Designing a minibinder for a PD40 domain-containing protein

How can a small protein cover a surface that mixes charged side chains, exposed backbone and nonpolar patches? That is the problem posed by this site on a PD40 domain-containing protein from a candidate division KSB1 bacterium. All structures and binding effects described here are computed, not measured.

Target sequence: MENGLLTPPRCRREARRLTFDPASDAFPKFSPDGKTIAFSSDRDGFQNIWTIPFQGGEPKQLTFDKEAGGLGLCWSPDGQFIYHVVMQSGVRNIWKVAVNGENREQITAYRYSTHHVHRMTSLATDGRELFFAVQERDGDLWLMKPR

Starting binder: MKRRLYIDLQRLPNGEHRLALAEEPDEARPDGRPRGFIFEFNFDPREMTLEEAIEEAREDYEEEANR

Predicted structure:
Amino acid sequence: MENGLLTPPRCRREARRLTFDPASDAFPKFSPDGKTIAFSSDRDGFQNIWTIPFQGGEPKQLTFDKEAGGLGLCWSPDGQFIYHVVMQSGVRNIWKVAVNGENREQITAYRYSTHHVHRMTSLATDGRELFFAVQERDGDLWLMKPR
Amino acid sequence: MKRRLYIDLQRLPNGEHRLALAEEPDEARPDGRPRGFIFEFNFDPREMTLEEAIEEAREDYEEEANR
């Protein structure tokens, strides 16, 4: 019975909660080396990027945007940068931040909420190109715009 | 209708897989409980498919959220 008929995956399965603040935590992403998880949290009053060691420890705040800086994220393949979606004055753009919190750069330059990064974009990169969706008011078309 | 899951997958050198996941927060929770949290779930893909693992992880997540 044990070996096939009721294939319970119990001995190889582990589950645990990683974050315990009453905040809204979302968009978890493993770093390329698997030692860190980046995630979005509003625990400082605004959605921003935080990191936590996978093995446990205290979350560390990476970005400090005063509107929203954690609406989506992905790691660069070398693990040295995080791309993230930032809203400023109602307009969403993609930014790049070094993992040590220094050297932040705006990547896209949309100026109007009628044509900017999509609210629900899946942000991804292969290290050469950045993939994301653009929201357009007149039709709500999905566009992938490589960088 | 179920809320969205935010999921990331990592493959480990020993052949096991890790999921990092969170459900979309439920802003209608009036009791101050966490709206969303990050949850980790390990599984062996030789014993459990990804689809099965996501379904089990969602069940464990719901149990943890209701503690």

The binder's third strand and the loop before it pair with the target's backbone from Glu14 to Leu18. Its first two strands cover target Phe27 to Phe30, and its helix presents carboxylates to target Arg13 and Arg17. Each mutant is compared with the parent sequence, the best design so far, and substitutions carry forward only where stated.

1. What does Q10V/E16W do to the starting binder? Prediction: Predicted affinity increases. On the first strand, Val10 keeps glutamine's contact with target Phe30 and adds Gly34. On the second, Glu16 has no steady partner, whereas Trp16 lies across target Cys11 to Glu14. Binder Asp44 also gains a backbone hydrogen bond with target Arg12. Burying more surface probably helps, though neither substitution is tested alone. Both enter the parent sequence.

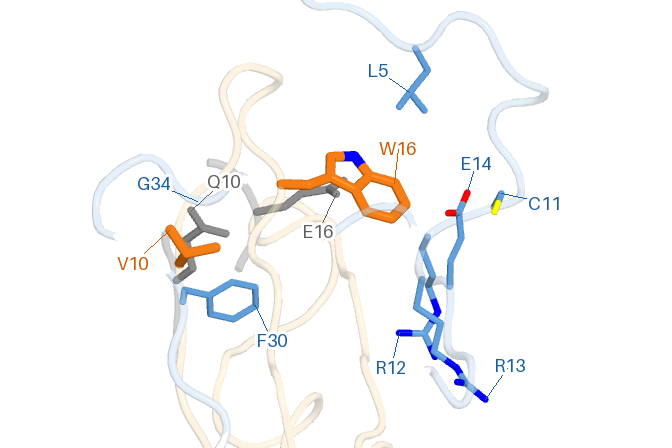
Q10V/E16W near target Cys11 to Glu14, Phe30 and Gly34, with old side chains gray, new ones orange and target residues blue. The close-ups each come from a single predicted structure, whose polar contacts are dashed; the discussion ignores those that don't recur across predictions.

2. How does E40L/F43Y, on the third strand, fare? Prediction: This mutant is a better predicted binder. Leu40 gives up glutamate's salt bridge to target Arg16 but retains the backbone hydrogen bond and the packing against Arg16 and Leu18, a setting that may favor a nonpolar side chain. Tyr43 meets target Arg13 as phenylalanine does. Their contributions cannot be separated, and both carry forward.

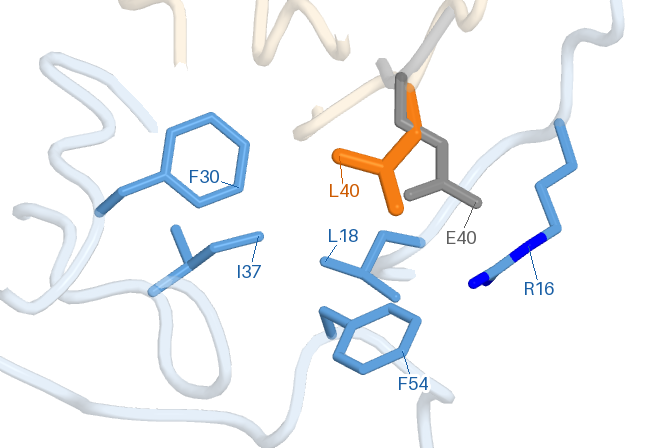
E40L beside target Arg16, Leu18 and Phe54.

3. What follows from Y6A/L40N? Prediction: There is a large predicted loss. The binder adopts a different pose, in which Ala6 lacks tyrosine's contact with target Phe27 and only grazes Phe30. Asn40 loses leucine's hold on target Arg16 and Leu18, backbone bond included. Removing two packing side chains together may unseat the sheet.

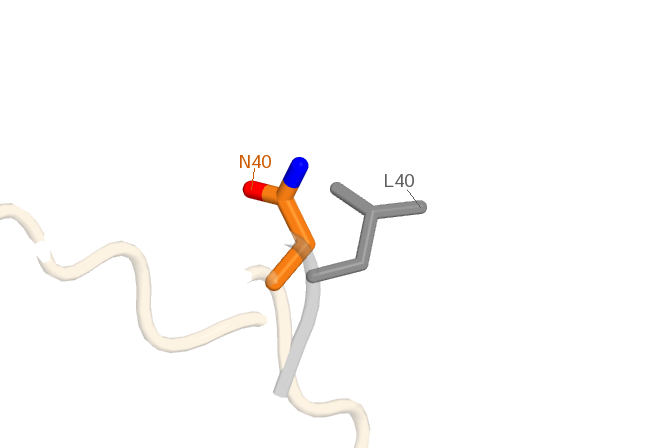
L40N, with the parent binder laid onto the mutant's pose.

4. What is the effect of N42R/E64G? Prediction: Predicted affinity decreases sharply. Arg42 preserves the backbone bond to target Glu14 and adds a salt bridge with it. In the helix, Gly64 trades glutamate's packing and salt bridge with target Arg17 for a backbone hydrogen bond. Losing that charge pair, along with glycine's tendency to loosen helices, could outweigh the new bridge.

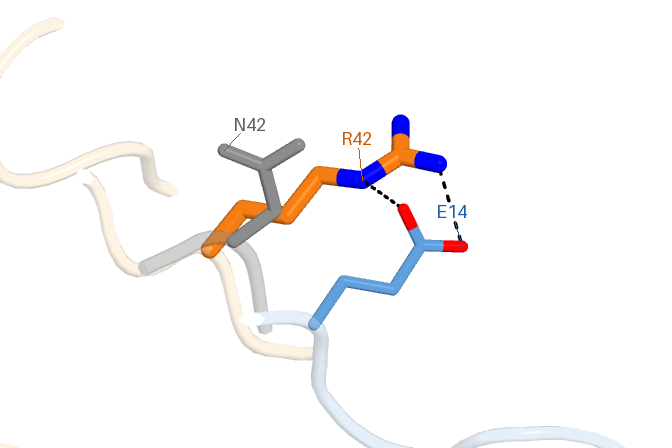
N42R beside target Glu14.

5. How does R35Y/L40T compare with the parent sequence? Prediction: It is a poorer predicted binder. Loop residue Arg35 brushes target Pro22 to Ser24, while Tyr35 finds no lasting contact. Thr40 hydrogen-bonds to the backbone of target Arg16 and touches Leu18 and Phe54, but no longer packs against Arg16. A small polar residue may suit this spot less well than leucine, although either substitution could be responsible.

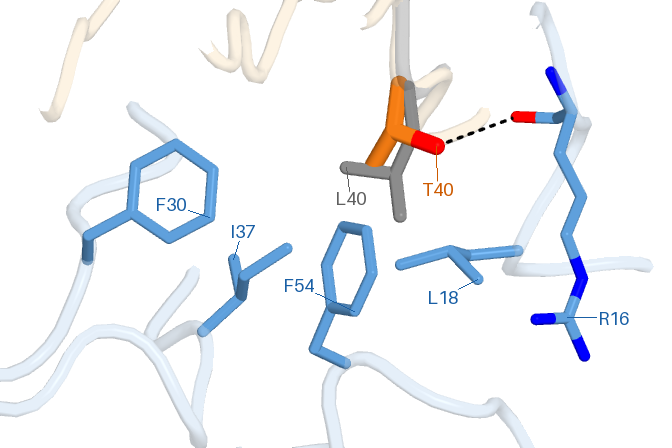
L40T among target Arg16, Leu18 and Phe54.

6. Does R33M/N42D alter binding? Prediction: Predicted affinity is essentially unchanged. In the loop, Met33 rests on target Ser24, replacing arginine's faint contact with Pro22. Asp42 brings a like charge near target Glu14 but keeps the backbone bond, suggesting that this position works mainly through its main chain.

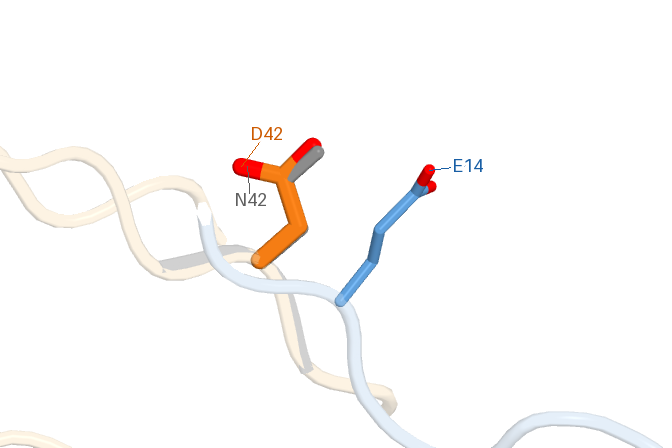
N42D beside target Glu14.

7. What happens with V10F/N14T? Prediction: There is no clear predicted gain or loss. Phe10 keeps valine's contact with target Phe30 and spreads over Pro32 to Gly34, while binder position 14 stays off the target with either side chain. The contacts do not explain why the broader packing earns nothing.

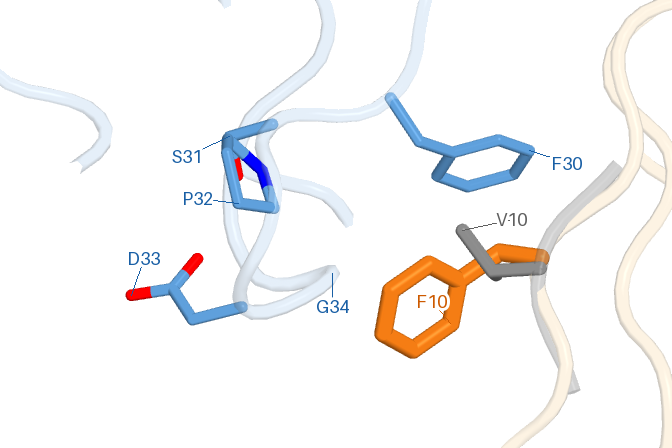
V10F alongside target Phe30 to Gly34.

8. What does R18F/A22G, on the second strand, do? Prediction: It is predicted to weaken binding greatly. Phe18 contacts target Phe30 and Phe54 just as arginine does. Ala22 lightly touches target Asp25, Ala26 and Pro28, and Gly22 only the last. These small differences leave the loss unexplained, though glycine may destabilize the strand, or arginine's charge and flexibility may matter.

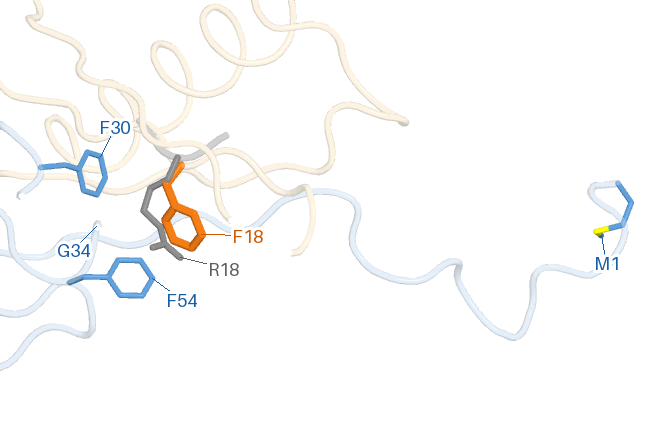
R18F near target Phe30, Gly34 and Phe54.

9. How does P25Q/F39L fare? Prediction: It is a comparable predicted binder. In the loop, Gln25 loses proline's contact with target Ala26. On the third strand, Leu39 stays against target Arg16 and Arg17 but no longer reaches Ala15. A new salt bridge from binder Arg29 to target Asp42 may help compensate.

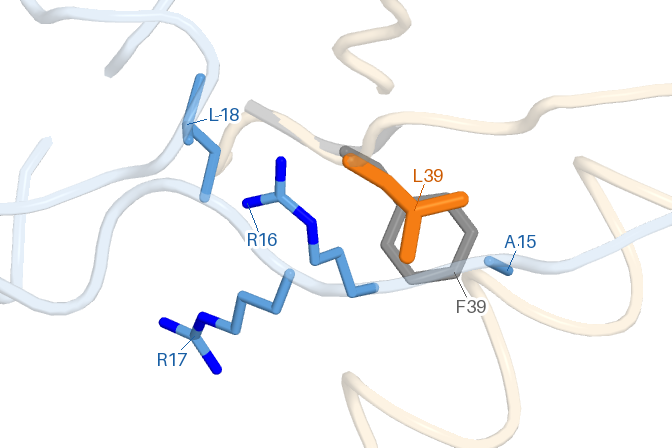
F39L alongside target Ala15 to Leu18.

10. What comes of the loop substitutions E24D/G36P? Prediction: They are predicted to strengthen binding. Pro36 retains glycine's backbone bond with target Asp25 and adds packing on Ser24, while neither acid at binder position 24 engages the target. Salt bridges appear from binder Asp26 to target Arg119 and from binder Arg35 to target Asp42. Proline may hold the loop in a useful shape, but its effect is not isolated. Both substitutions join the parent sequence.

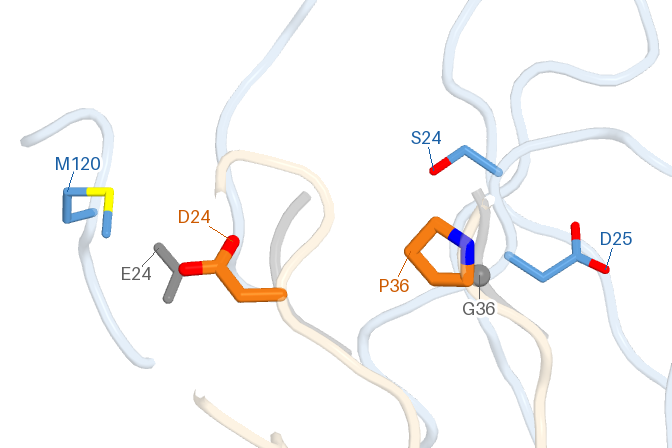
E24D/G36P with target Ser24, Asp25 and Met120.

11. What is the effect of R46E/E56D? Prediction: Predicted affinity stays about level. Loop position 46 has no steady target contact with either charge. In the helix, the shorter Asp56 keeps the salt bridge to target Arg13 and loses the one to Arg12, which therefore seems dispensable.

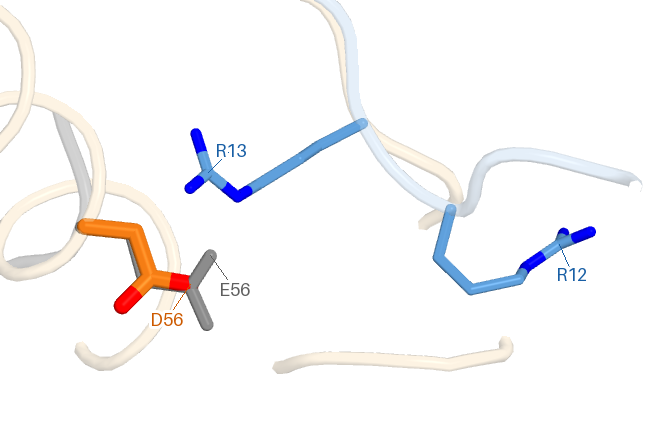
E56D near target Arg12 and Arg13.

12. How does F37D/D44Q compare? Prediction: It is a much poorer predicted binder. Phe37 lies against target Arg17; Asp37 adds a salt bridge there and reaches Thr19 to Asp21, but sits close to the negative target Asp25. Gln44 keeps the backbone bond to target Arg12. Meanwhile, binder Pro36 loses target Ser24 and Asp25, and binder Arg35 loses target Asp42. Charge repulsion may disturb the loop, costing more than the new contacts supply.

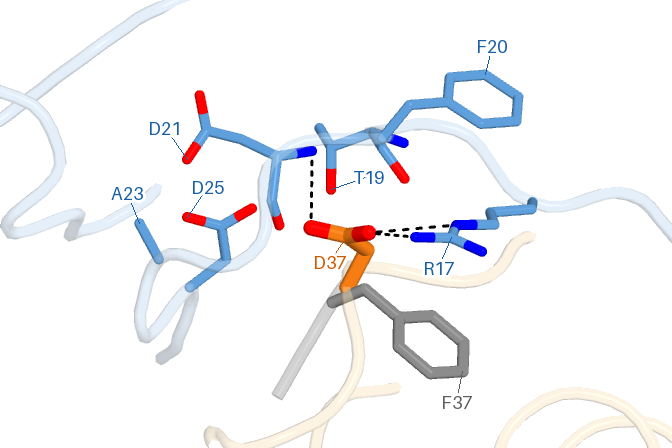
F37D among target Arg17, Thr19, Phe20, Asp21 and Asp25.

13. What follows from Y6W/F37P? Prediction: Predicted affinity decreases steeply. Trp6 keeps target Phe27 and adds Met120, and Pro37 keeps target Arg17 and adds Thr19. Yet binder Arg35 loses target Ala23 and Asp42, and binder Pro36 leaves target Ser24. A second consecutive proline may distort the loop, although tryptophan's bulk could also contribute.

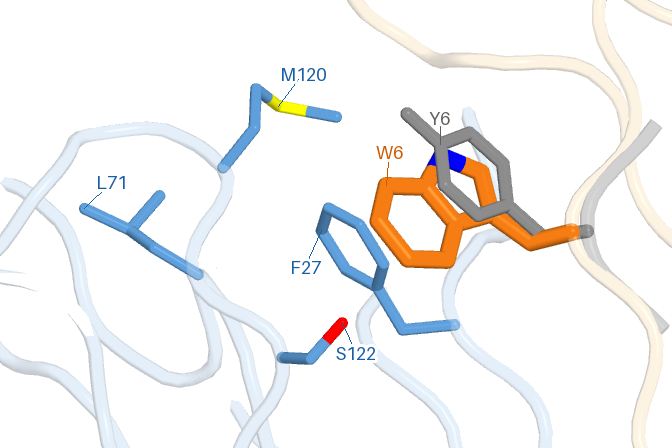
Y6W near target Phe27, Leu71 and Met120.

14. What happens with Y6N/D60L? Prediction: Predicted binding hardly changes. Asn6 still contacts target Phe27, so a ring seems unnecessary here. In the helix, Leu60 gives up aspartate's salt bridge with target Arg13 and only skims that residue and Ala15. Binder Glu56 now packs against the same arginine, perhaps making up the difference.

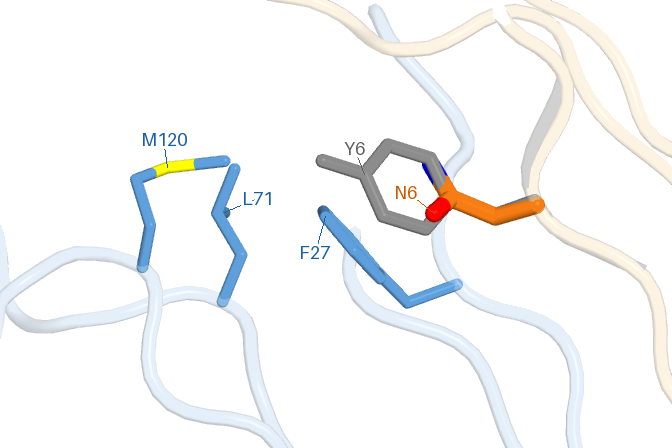
Y6N near target Phe27, Leu71 and Met120.

15. Does Y6F/L21M alter binding? Prediction: The mutant is a similar predicted binder. Phe6 meets target Phe27 as tyrosine does, implying that the hydroxyl adds little. On the second strand, Met21, like leucine, makes only glancing contact with target Pro28.

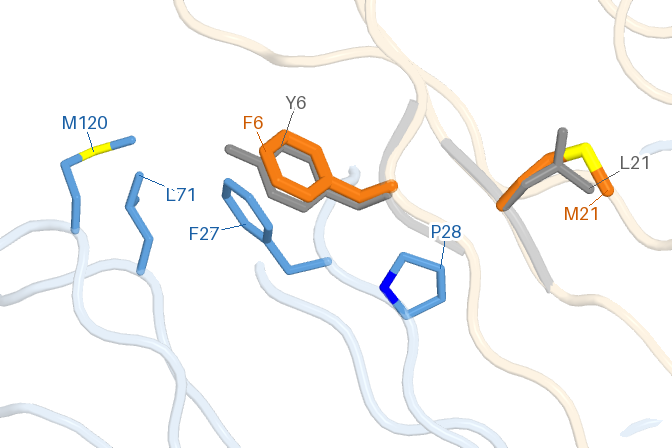
Y6F/L21M near target Phe27 and Pro28.

16. What does V10L/A20F do? Prediction: It brings a large predicted loss. In the parent sequence, Val10 sits against target Phe30 and Gly34, and Ala20 against target Pro28 and Phe30. The mutant cannot be placed reliably, so its contacts are unknown. Since position 10 accepts phenylalanine in mutant 7, crowding at position 20 is the likelier cause.

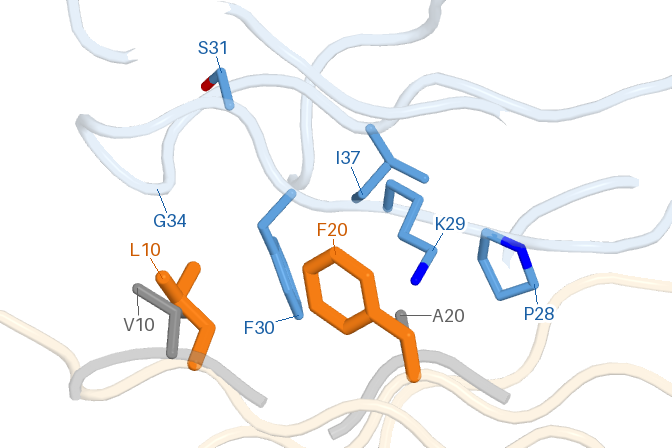
V10L/A20F overlaid on the parent's pose, near target Pro28, Phe30 and Gly34.

17. How does N14V/E64W fare? Prediction: It is predicted to weaken binding substantially. Loop position 14 remains out of contact. Trp64 still lies against target Arg17 but cannot form glutamate's salt bridge. Mutant 4 also removes this bridge and suffers a large predicted loss, which points to the charge, although neither mutant isolates it.

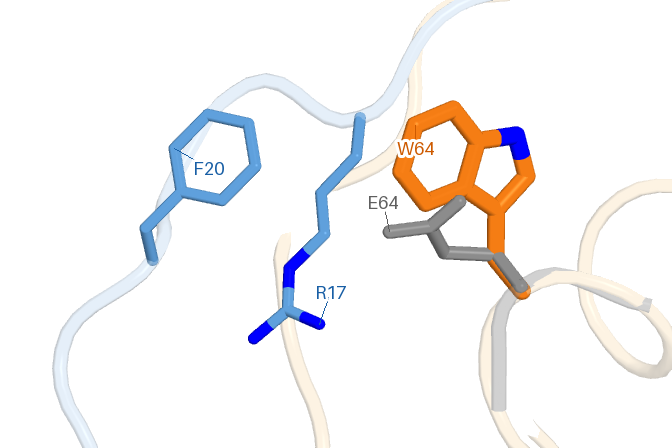
E64W beside target Arg17 and Phe20.

18. What comes of L19P/R35E? Prediction: Predicted affinity decreases greatly. No reliable bound arrangement emerges, so only the parent's contacts offer clues. Leu19 scarcely reaches target Phe30, but proline removes a backbone hydrogen-bond donor and could disrupt the second strand. Arg35 lies on target Ala23 and Ser24 and pairs with Asp42, which glutamate would probably repel.

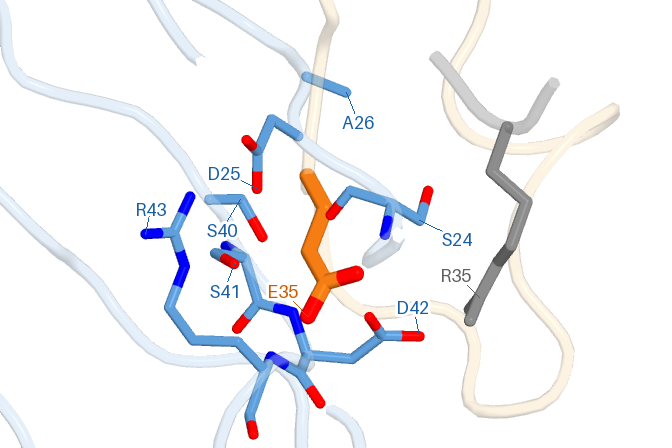
R35E overlaid on the parent's pose, near target Ser24, Asp25 and Asp42.

The best design overall is mutant 10, a far better predicted binder than the start, carrying Q10V/E16W/E24D/G36P/E40L/F43Y.

Final binder: MKRRLYIDLVRLPNGWHRLALAEDPDEARPDGRPRPFIFLFNYDPREMTLEEAIEEAREDYEEEANR

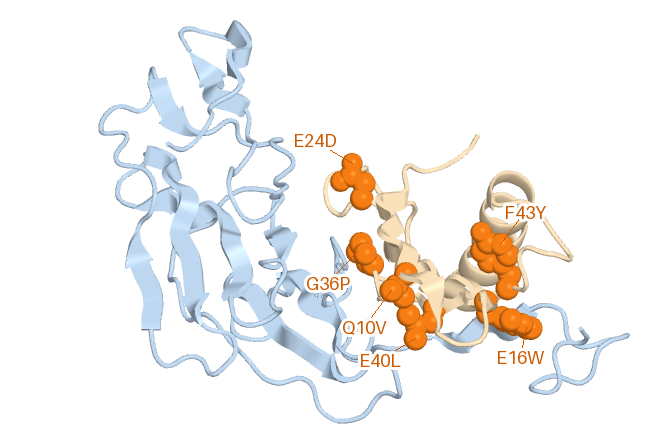
The final complex, with the target pale blue, the binder pale orange and side chains that differ from the start as orange spheres.

What does this target want from a binder? The predictions favor backbone pairing through binder positions 38, 40, 42 and 44, with Ile38 nestled among target Leu18, Pro28 and Phe39. Around that seam they favor nonpolar packing from binder Val10, Trp16 and Leu40, and a loop containing Arg35, Pro36 and Phe37. The charge pairs that appear most useful join binder Glu64 to target Arg17 and binder Arg35 to target Asp42, and an acid on the helix faces target Arg13. Binder position 6 tolerates tyrosine, phenylalanine or asparagine.

Because substitutions come in pairs, individual assignments remain inferences. Within that limit, the predictions favor binders that avoid bulk at position 20, small polar residues at 40, aspartate or proline at 37, and loss of the acid at 64. They also favor keeping Arg18 and introducing neither glycine nor proline into the second strand.